Changing an antibody Fv against chorismate mutase

The target was a chorismate mutase from Sphingomonadaceae: MTDQTLAELERIRKDIESLDHDIVALVARRLDLCRAVAPLKMSAGLEAHIPHRVQLVIDRWMSHAVERGINPELMRSICGQIIAEGETLQIEKMQQAESSS

The starting Fv was: VH: DVQLQESGPSLVKPSQTLSLTCSVTGDSITSGLLSWIRKFPGNRLEYMGYVNFEDRTNYNPSLKSRISITRDTSKNQYYLDLNSVTTEDTATYYCANILNSYWGQGTLVTVSA VL: DIVLTQSPATLSVTPGNSVSLSCRASQSVSTVLHWYQQKSHESPRLLIKYASTRHSGIPSRFSGSGSGTDFTLSINSVETEDFGMYFCQQLGYSHLTFGGGTKLEIK

Modelled complex:
């Protein structure tokens, strides 16, 4: 029984590790898109941080969380951090473009 | 500021459909859980269901065969349809965005012959 | 369905005293439980979100605690404006539910 329990725990751990790879890959893809939006924001005269858009995105993540039975405050925290990093990448790209001219 | 306001009939006959509108001002309905809640005589609250920003719905199982919640983003409104009402559906109906805690004033609907 | 059982059904208190209201869930809702106040002829007012976080503008005499299945709303030094109905609500399961409520009334 103890050996069988440990084997089952190891199978679940492997599944979790596979999901961890997917989560990191999806976050990386999202950040790539955030970076790609920077020149478009510059052309439109927009700043990297748009408070009403940030709140809209966070609210949508929290709605997804409720639908899936996940703590919405966890999703607020994760979403907020991903958005902040995306904005940092956009600001860096916008600053590079201004310095090149 | 955000305001929600219920509108619709105050009296509905048994077996008819109760139709209510929630009009939202000061914010768009493109986020959150656009909800309907009702309070029965005797102060019991019942969460009826919601429609989300992707038009996905979640309904109280006790109402699932009779309820429909829909929205119209161009009018910034969302709606409740409750079919085949009985006198037991007499209640004050609230629209609400529960994630942001915005509530309408409530509208009393009486179901009577 | 997650059933939320509130006790007591009615609580009589003299203004200035402190009270605690109980909400018990039929299965764990983690910390995804809210507390609402509803006075006569008013819409529900969010007091505490996620078991223990006071909503913006709510007086500090209101506090919440608990996780899992047992939750408490505490009101220190009850004021006359606090009388009315109190409801718990869960968001930690497939469809949202309210408790049956506790009526807070003057002794």
């Amino acid at each position: 029984m103890t050996d069988q329990t440990l084997a089952e725990l190891e199978r679940i751990r492997k599944d979790i590790e596979s999901l961890d790879h997917d989560i990191v890959a999806l976050v990386a893809r999202r950040l790539d898109l955030c970076r790609a939006v920077a020149p478009l924001k510059m052309s439109a005269g927009l700043e990297a941080h748009i408070p009403h858009r940030v709140q809209l995105v966070i609210d949508r993540w929290m709605s997804h969380a409720v639908e899936r039975g996940i703590n919405p405050e966890l999703m607020r925290s994760i979403c907020g951090q991903i958005i902040a990093e995306g904005e940092t990448l956009q600001i860096e790209k916008m600053q590079q473009a201004e310095s090149s001219s | 500021d955000v305001q929600l306001q219920e509108s619709g009939p105050s009296l509905v006959k048994p077996s008819q459909t109760l139709s209510l509108t929630c009009s939202v001002t000061g914010d768009s309905i493109t986020s959150g859980l656009l909800s309907w809640i009702r309070k029965f005589p005797g102060n019991r609250l019942e969460y009826m269901g919601y429609v989300n920003f992707e038009d996905r719905t979640n309904y109280n199982p006790s109402l699932k065969s009779r309820i429909s919640i829909t929205r119209d983003t161009s009018k910034n409104q969302y709606y409740l349809d409750l079919n085949s009402v009985t006198t037991e559906d007499t209640a004050t109906y609230y629209c609400a965005n529960i994630l942001n805690s915005y509530w309408g004033q409530g509208t009393l609907v009486t179901v009577s012959a | 369905d997650i059933v939320l059982t509130q006790s007591p059904a009615t609580l009589s208190v003299t203004p200035g005293n402190s009270v605690s209201l109980s909400c018990r869930a039929s299965q764990s809702v983690s910390t995804v439980l809210h507390w609402y106040q509803q006075k006569s002829h008013e819409s529900p007012r969010l007091l505490i979100k996620y078991a223990s976080t006071r909503h913006s503008g709510i007086p500090s005499r209101f506090s919440g605690s608990g996780s899992g299945t047992d939750f408490t709303l505490s009101i220190n030094s009850v004021e006359t404006e606090d009388f009315g109905m109190y409801f718990c609500q869960q968001l930690g399961y497939s469809h949202l539910t309210f408790g049956g409520g506790t009526k807070l009334e003057i002794k």

All structures and outcomes here are predictions, with no measured affinities behind them. Numbering is sequential along each chain; H: and L: mark the antibody's heavy and light chains, and target residues have no prefix.

The first mutant, H:T30Q + H:S31I + L:Y50G, gave a predicted loss against the starting design. Neither could be placed reliably on the target, so no contacts explained the difference. The starting design remained the parent.

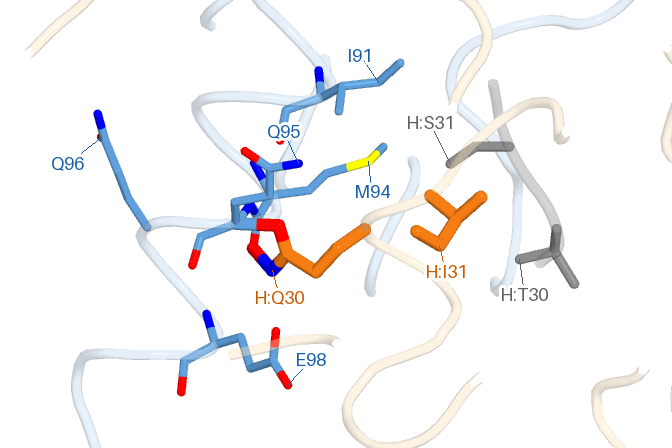
H:T30Q and H:S31I near target M94, Q95 and E98, with the old binder laid onto the new pose, old side chains gray, new ones orange and target residues blue. Throughout, dashed lines are the polar contacts of just the one model drawn; the text goes by what most predictions agree on, which may be fewer bonds.

H:T30D + H:L99I + L:G92L brought a large predicted gain and became the parent. A defined pose now emerged. H:D30 in CDR-H1 made a backbone hydrogen bond with R60, H:I99 in CDR-H3 lay against D59, M62 and S63, and L:L92 in CDR-L3 grazed the G69–N71 loop. The branched isoleucine may have suited the helix surface, but the three changes shared the credit.

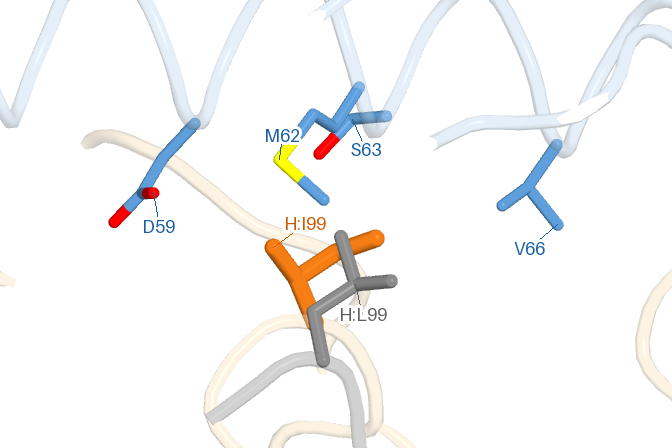
H:L99I with target D59, M62, S63 and V66.

With H:Y50V + L:Y50S, predicted affinity was much lower. The heavy-chain tyrosine had rested on E67, which valine no longer reached. The light-chain tyrosine had covered P72 and E73, whereas serine hydrogen-bonded to N71. Some contacts appeared elsewhere, but the hydrogen bonds from H:G32 to S63 and H:N52 to E67 disappeared. Small side chains probably could not replace the broad surfaces of the two rings.

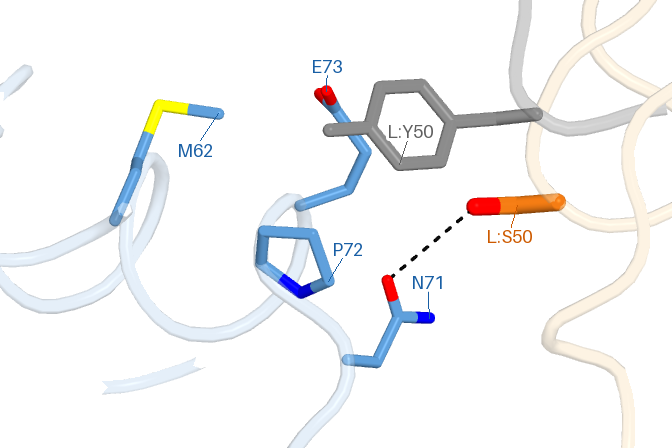
L:Y50S with target N71, P72 and E73.

H:L34W + L:L91I was predicted to be beneficial, and both changes were kept. Position H:34 made no lasting target contact before or after, while L:I91 added a light touch on P72 to that on V66. Elsewhere, H:D30 gained a salt bridge with R60 and H:S31 settled against that arginine, although H:D27 came near the like-charged D59. The effect may have been indirect, through the way the loops were supported.

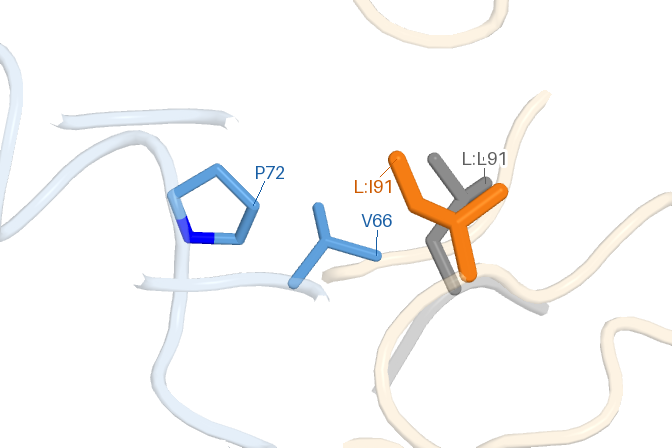
L:L91I with target V66 and P72.

A large predicted loss followed H:D30T + L:L92S. Threonine preserved the backbone hydrogen bond to R60 but, being uncharged, could not form the salt bridge. Serine only brushed G69 and I70, where the parent's leucine had fitted closely. Either difference, or their combination, could have mattered.

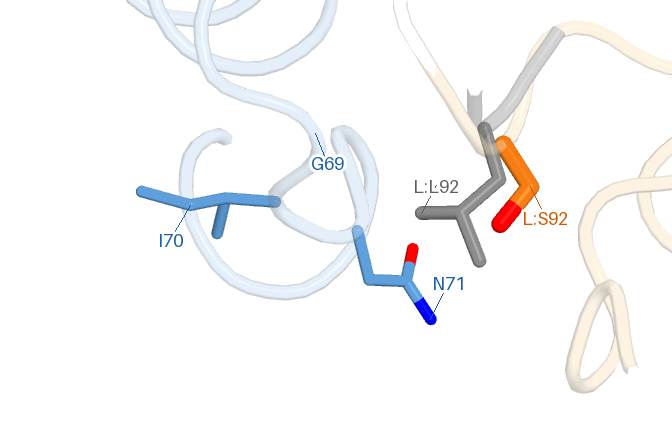
L:L92S with target G69, I70 and N71.

H:S31A + H:N52S + L:L92T was predicted to be neutral, and the parent stayed. Alanine sat against L56 and R60 as serine had, suggesting that the hydroxyl was dispensable. H:S52 gave up asparagine's hydrogen bond to E67, and L:T92 left G69 and I70 for a faint contact with V66. Neither lost interaction seemed essential by itself.

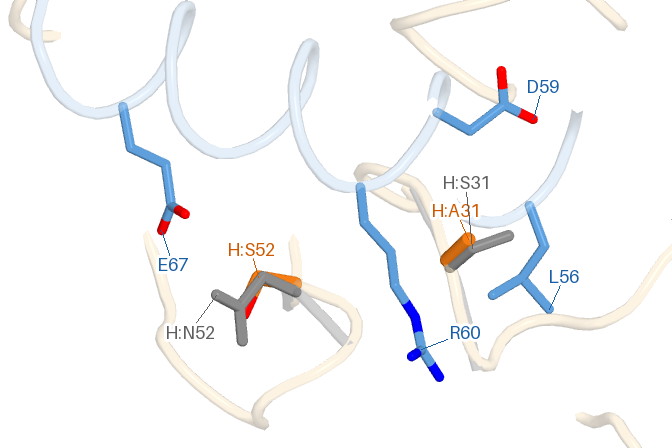
H:S31A and H:N52S with target L56, R60 and E67.

H:D30L + H:L33H + L:Y50I was expected to hurt badly, and no dependable pose remained. The changes removed the charge facing R60, put a polar ring in place of the leucine spanning S63, V66 and E67, and took the tyrosine off P72 and E73. Their separate costs were unknown.

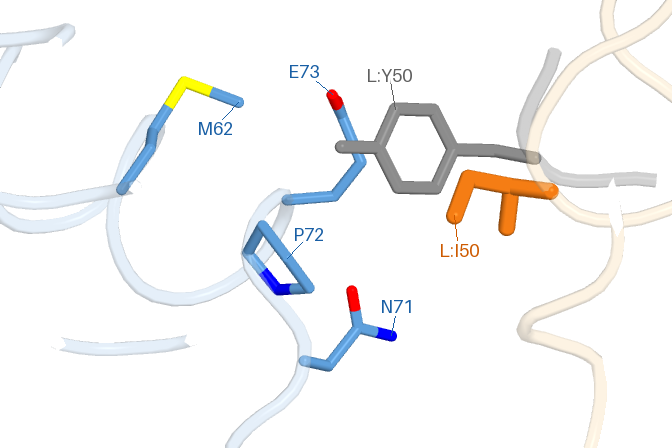
L:Y50I near target P72 and E73, with the mutant laid onto the parent's pose.

For L:Y50R + L:L92P + L:L96R, predicted affinity fell sharply and the placement became uncertain. Arginines replaced the ring over P72 and E73 and a leucine at the edge of V66, perhaps bringing charge too close to nonpolar surface. Proline may also have distorted CDR-L3 beside G69 and I70.

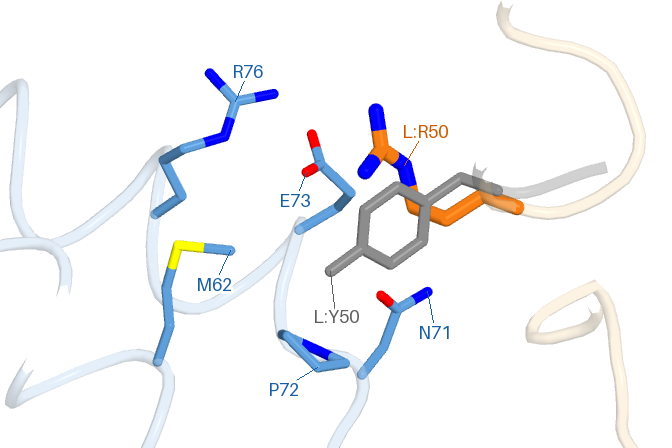
L:Y50R near target P72, E73 and R76, with the mutant laid onto the parent's pose.

H:L33I + H:R56N + L:S30G also produced a large predicted loss. H:I33 kept S63 and V66 but lost E67, and neutral H:N56 in CDR-H2 gave up arginine's salt bridge to the same glutamate. L:G30 dropped a marginal contact with N71, and H:I99 slipped off S63. The weaker hold on E67 was a plausible cause.

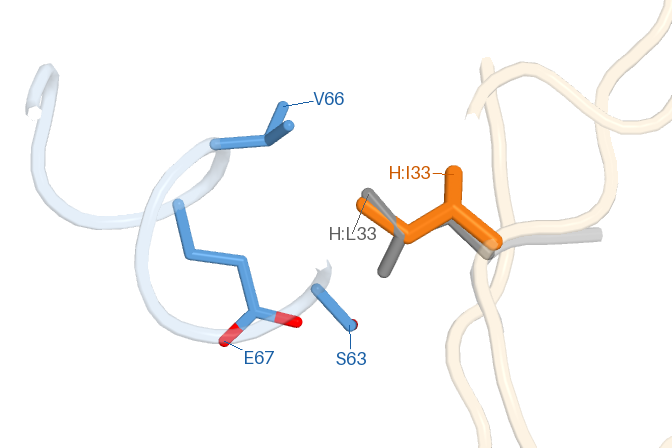
H:L33I with target S63, V66 and E67.

Predicted affinity was far lower for H:N52T + L:Y50P + L:L96F. Threonine still lay against E67 but lacked the hydrogen bond, while proline left P72 and scarcely reached N71 and E73. Phenylalanine made fuller contact with V66, as did H:I99. However, H:L33 lost E67, H:I99 lost S63 and L:V32 lost P72, so the extra packing at V66 apparently did not compensate.

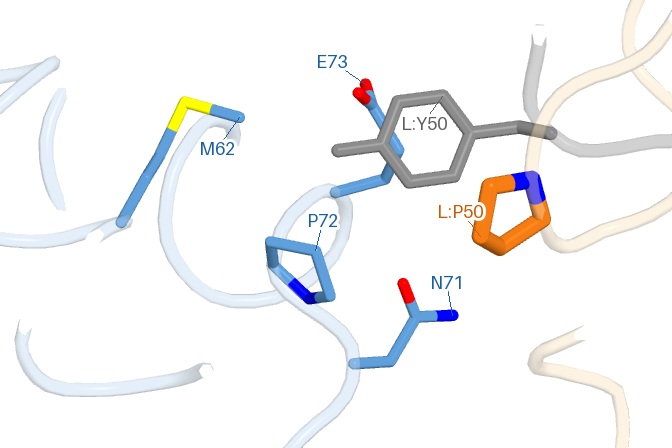
L:Y50P with target N71, P72 and E73.

H:N52R + L:L92Y was predicted to be strongly deleterious and left no trustworthy pose. Arginine might in principle have paired with E67, asparagine's former partner, but H:R56 already did so. Both new side chains were larger, and crowding at E67 or at G69 and I70 was a possible explanation.

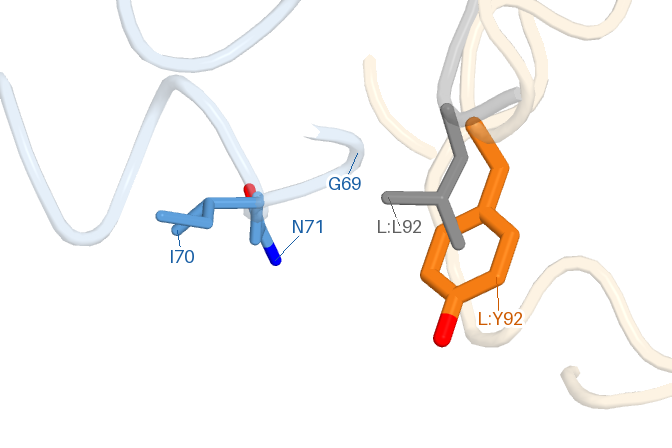
L:L92Y near target G69, I70 and N71, with the mutant laid onto the parent's pose.

The mutant H:S31M + H:L33A + H:Y50M showed a large predicted loss, again without a reliable pose. Methionine added bulk where serine had met L56 and R60. Alanine was probably too short to cover S63, V66 and E67 as leucine had, and a flexible chain replaced the ring against E67.

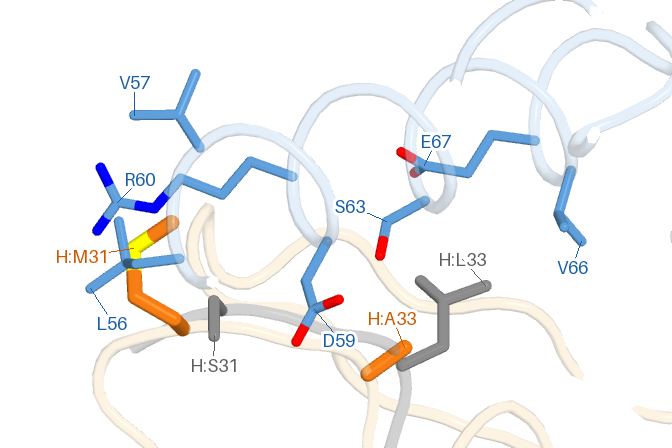
H:L33A and H:S31M near target R60, S63, V66 and E67, with the mutant laid onto the parent's pose.

H:F53I + L:Y50F + L:L92K was expected to hurt greatly, and its position on the target was unresolved. H:F53 in CDR-H2 had spread across R60, S63 and H64, a patch that likely suited a flat ring. Lysine brought charge to the site beside G69 and I70. L:F50 lacked only tyrosine's hydroxyl, but this combination could not show whether that mattered.

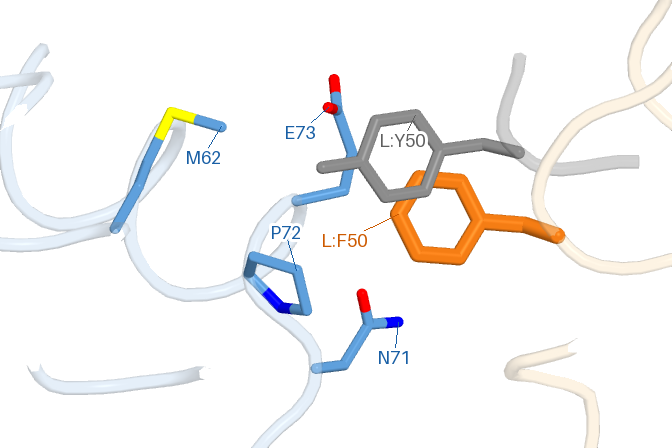
L:Y50F with target N71, P72 and E73.

With H:S31Y + H:L33Y + H:Y50N, the predicted loss was large and no clear pose survived. Two bulky rings replaced the serine against L56 and R60 and the leucine against S63, V66 and E67, possibly overfilling the space between CDR-H1 and the helix. Asparagine also removed the aromatic surface beside E67.

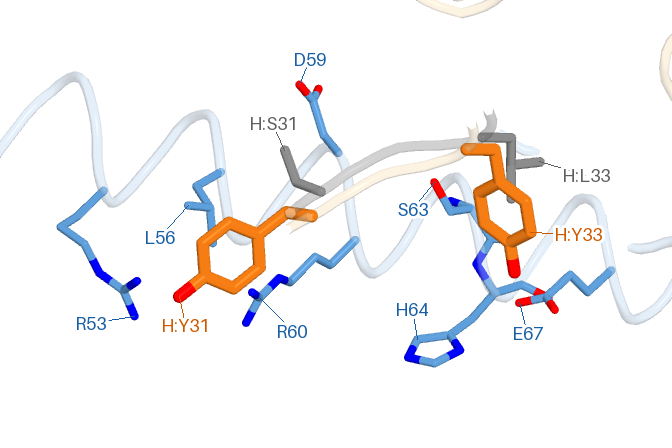
H:L33Y and H:S31Y near target L56, R60, S63 and E67, with the mutant laid onto the parent's pose.

H:I29M + H:N52S + L:H55D gave a predicted gain and became the parent. Neither H:29 nor L:55 contacted the target steadily before or after, and H:S52 again traded the hydrogen bond to E67 for a slight touch. H:S31 shifted from L56 to D59, the H:D30 salt bridge opened, and H:D27 was no longer close to D59. Relief of that repulsion may have helped, though the contacts did not clearly explain the gain.

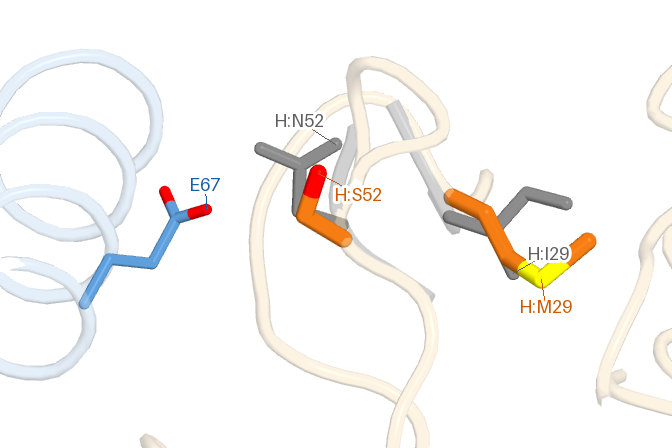
H:N52S and H:I29M, with target E67.

H:S31R + H:L33M + H:Y50H had much lower predicted affinity and no credible pose. Arginine put a long, positive side chain where serine had met D59 and R60, risking crowding and repulsion from R60. Methionine and histidine also altered the shapes that had fitted the S63–E67 stretch.

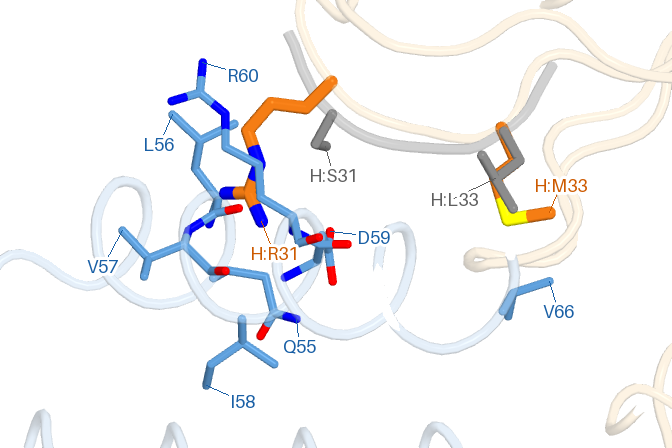
H:S31R and H:L33M near target D59, R60 and V66, with the mutant laid onto the parent's pose.

The best design overall carried H:I29M + H:T30D + H:L34W + H:N52S + H:L99I + L:H55D + L:L91I + L:G92L. It had a confidently modelled interface and a large predicted gain over the start: VH: DVQLQESGPSLVKPSQTLSLTCSVTGDSMDSGLWSWIRKFPGNRLEYMGYVSFEDRTNYNPSLKSRISITRDTSKNQYYLDLNSVTTEDTATYYCANIINSYWGQGTLVTVSA VL: DIVLTQSPATLSVTPGNSVSLSCRASQSVSTVLHWYQQKSHESPRLLIKYASTRDSGIPSRFSGSGSGTDFTLSINSVETEDFGMYFCQQILYSHLTFGGGTKLEIK

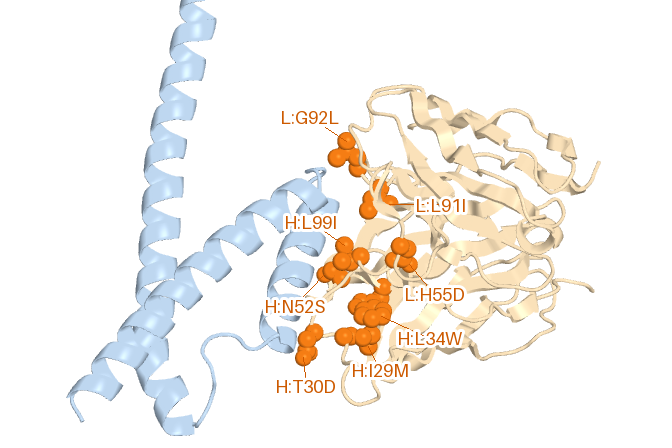
The final complex, with the target pale blue, the binder pale orange and side chains that differ from the start as orange spheres.

The predictions favored a binder that fitted the D59–E67 helix with its heavy chain and covered I70–E73 with its light chain. Along the helix, they favored isoleucine at H:99 against D59, M62 and S63, leucine at H:33 across S63, V66 and E67, and an aromatic H:F53 over R60, S63 and H64. Aspartate at H:30 and glycine at H:32 supplied backbone hydrogen bonds to R60 and S63, with a small residue at H:31 between them. E67 was best met by the ring of H:Y50 and the positive charge of H:R56, while neither the H:N52 hydrogen bond nor the H:D30 salt bridge was required. On the light chain, L:V32 lay against N71 and P72, L:Y50 against P72 and E73, and L:L92 against I70, although threonine at L:92 was tolerated in one combination.

The predictions disfavored mutants with bulk at H:31, a reshaped H:33, replacement of either Y50, or added positive charge at H:52, L:92 or L:96. Because every mutant combined changes, these preferences applied more firmly to the combinations than to any single position.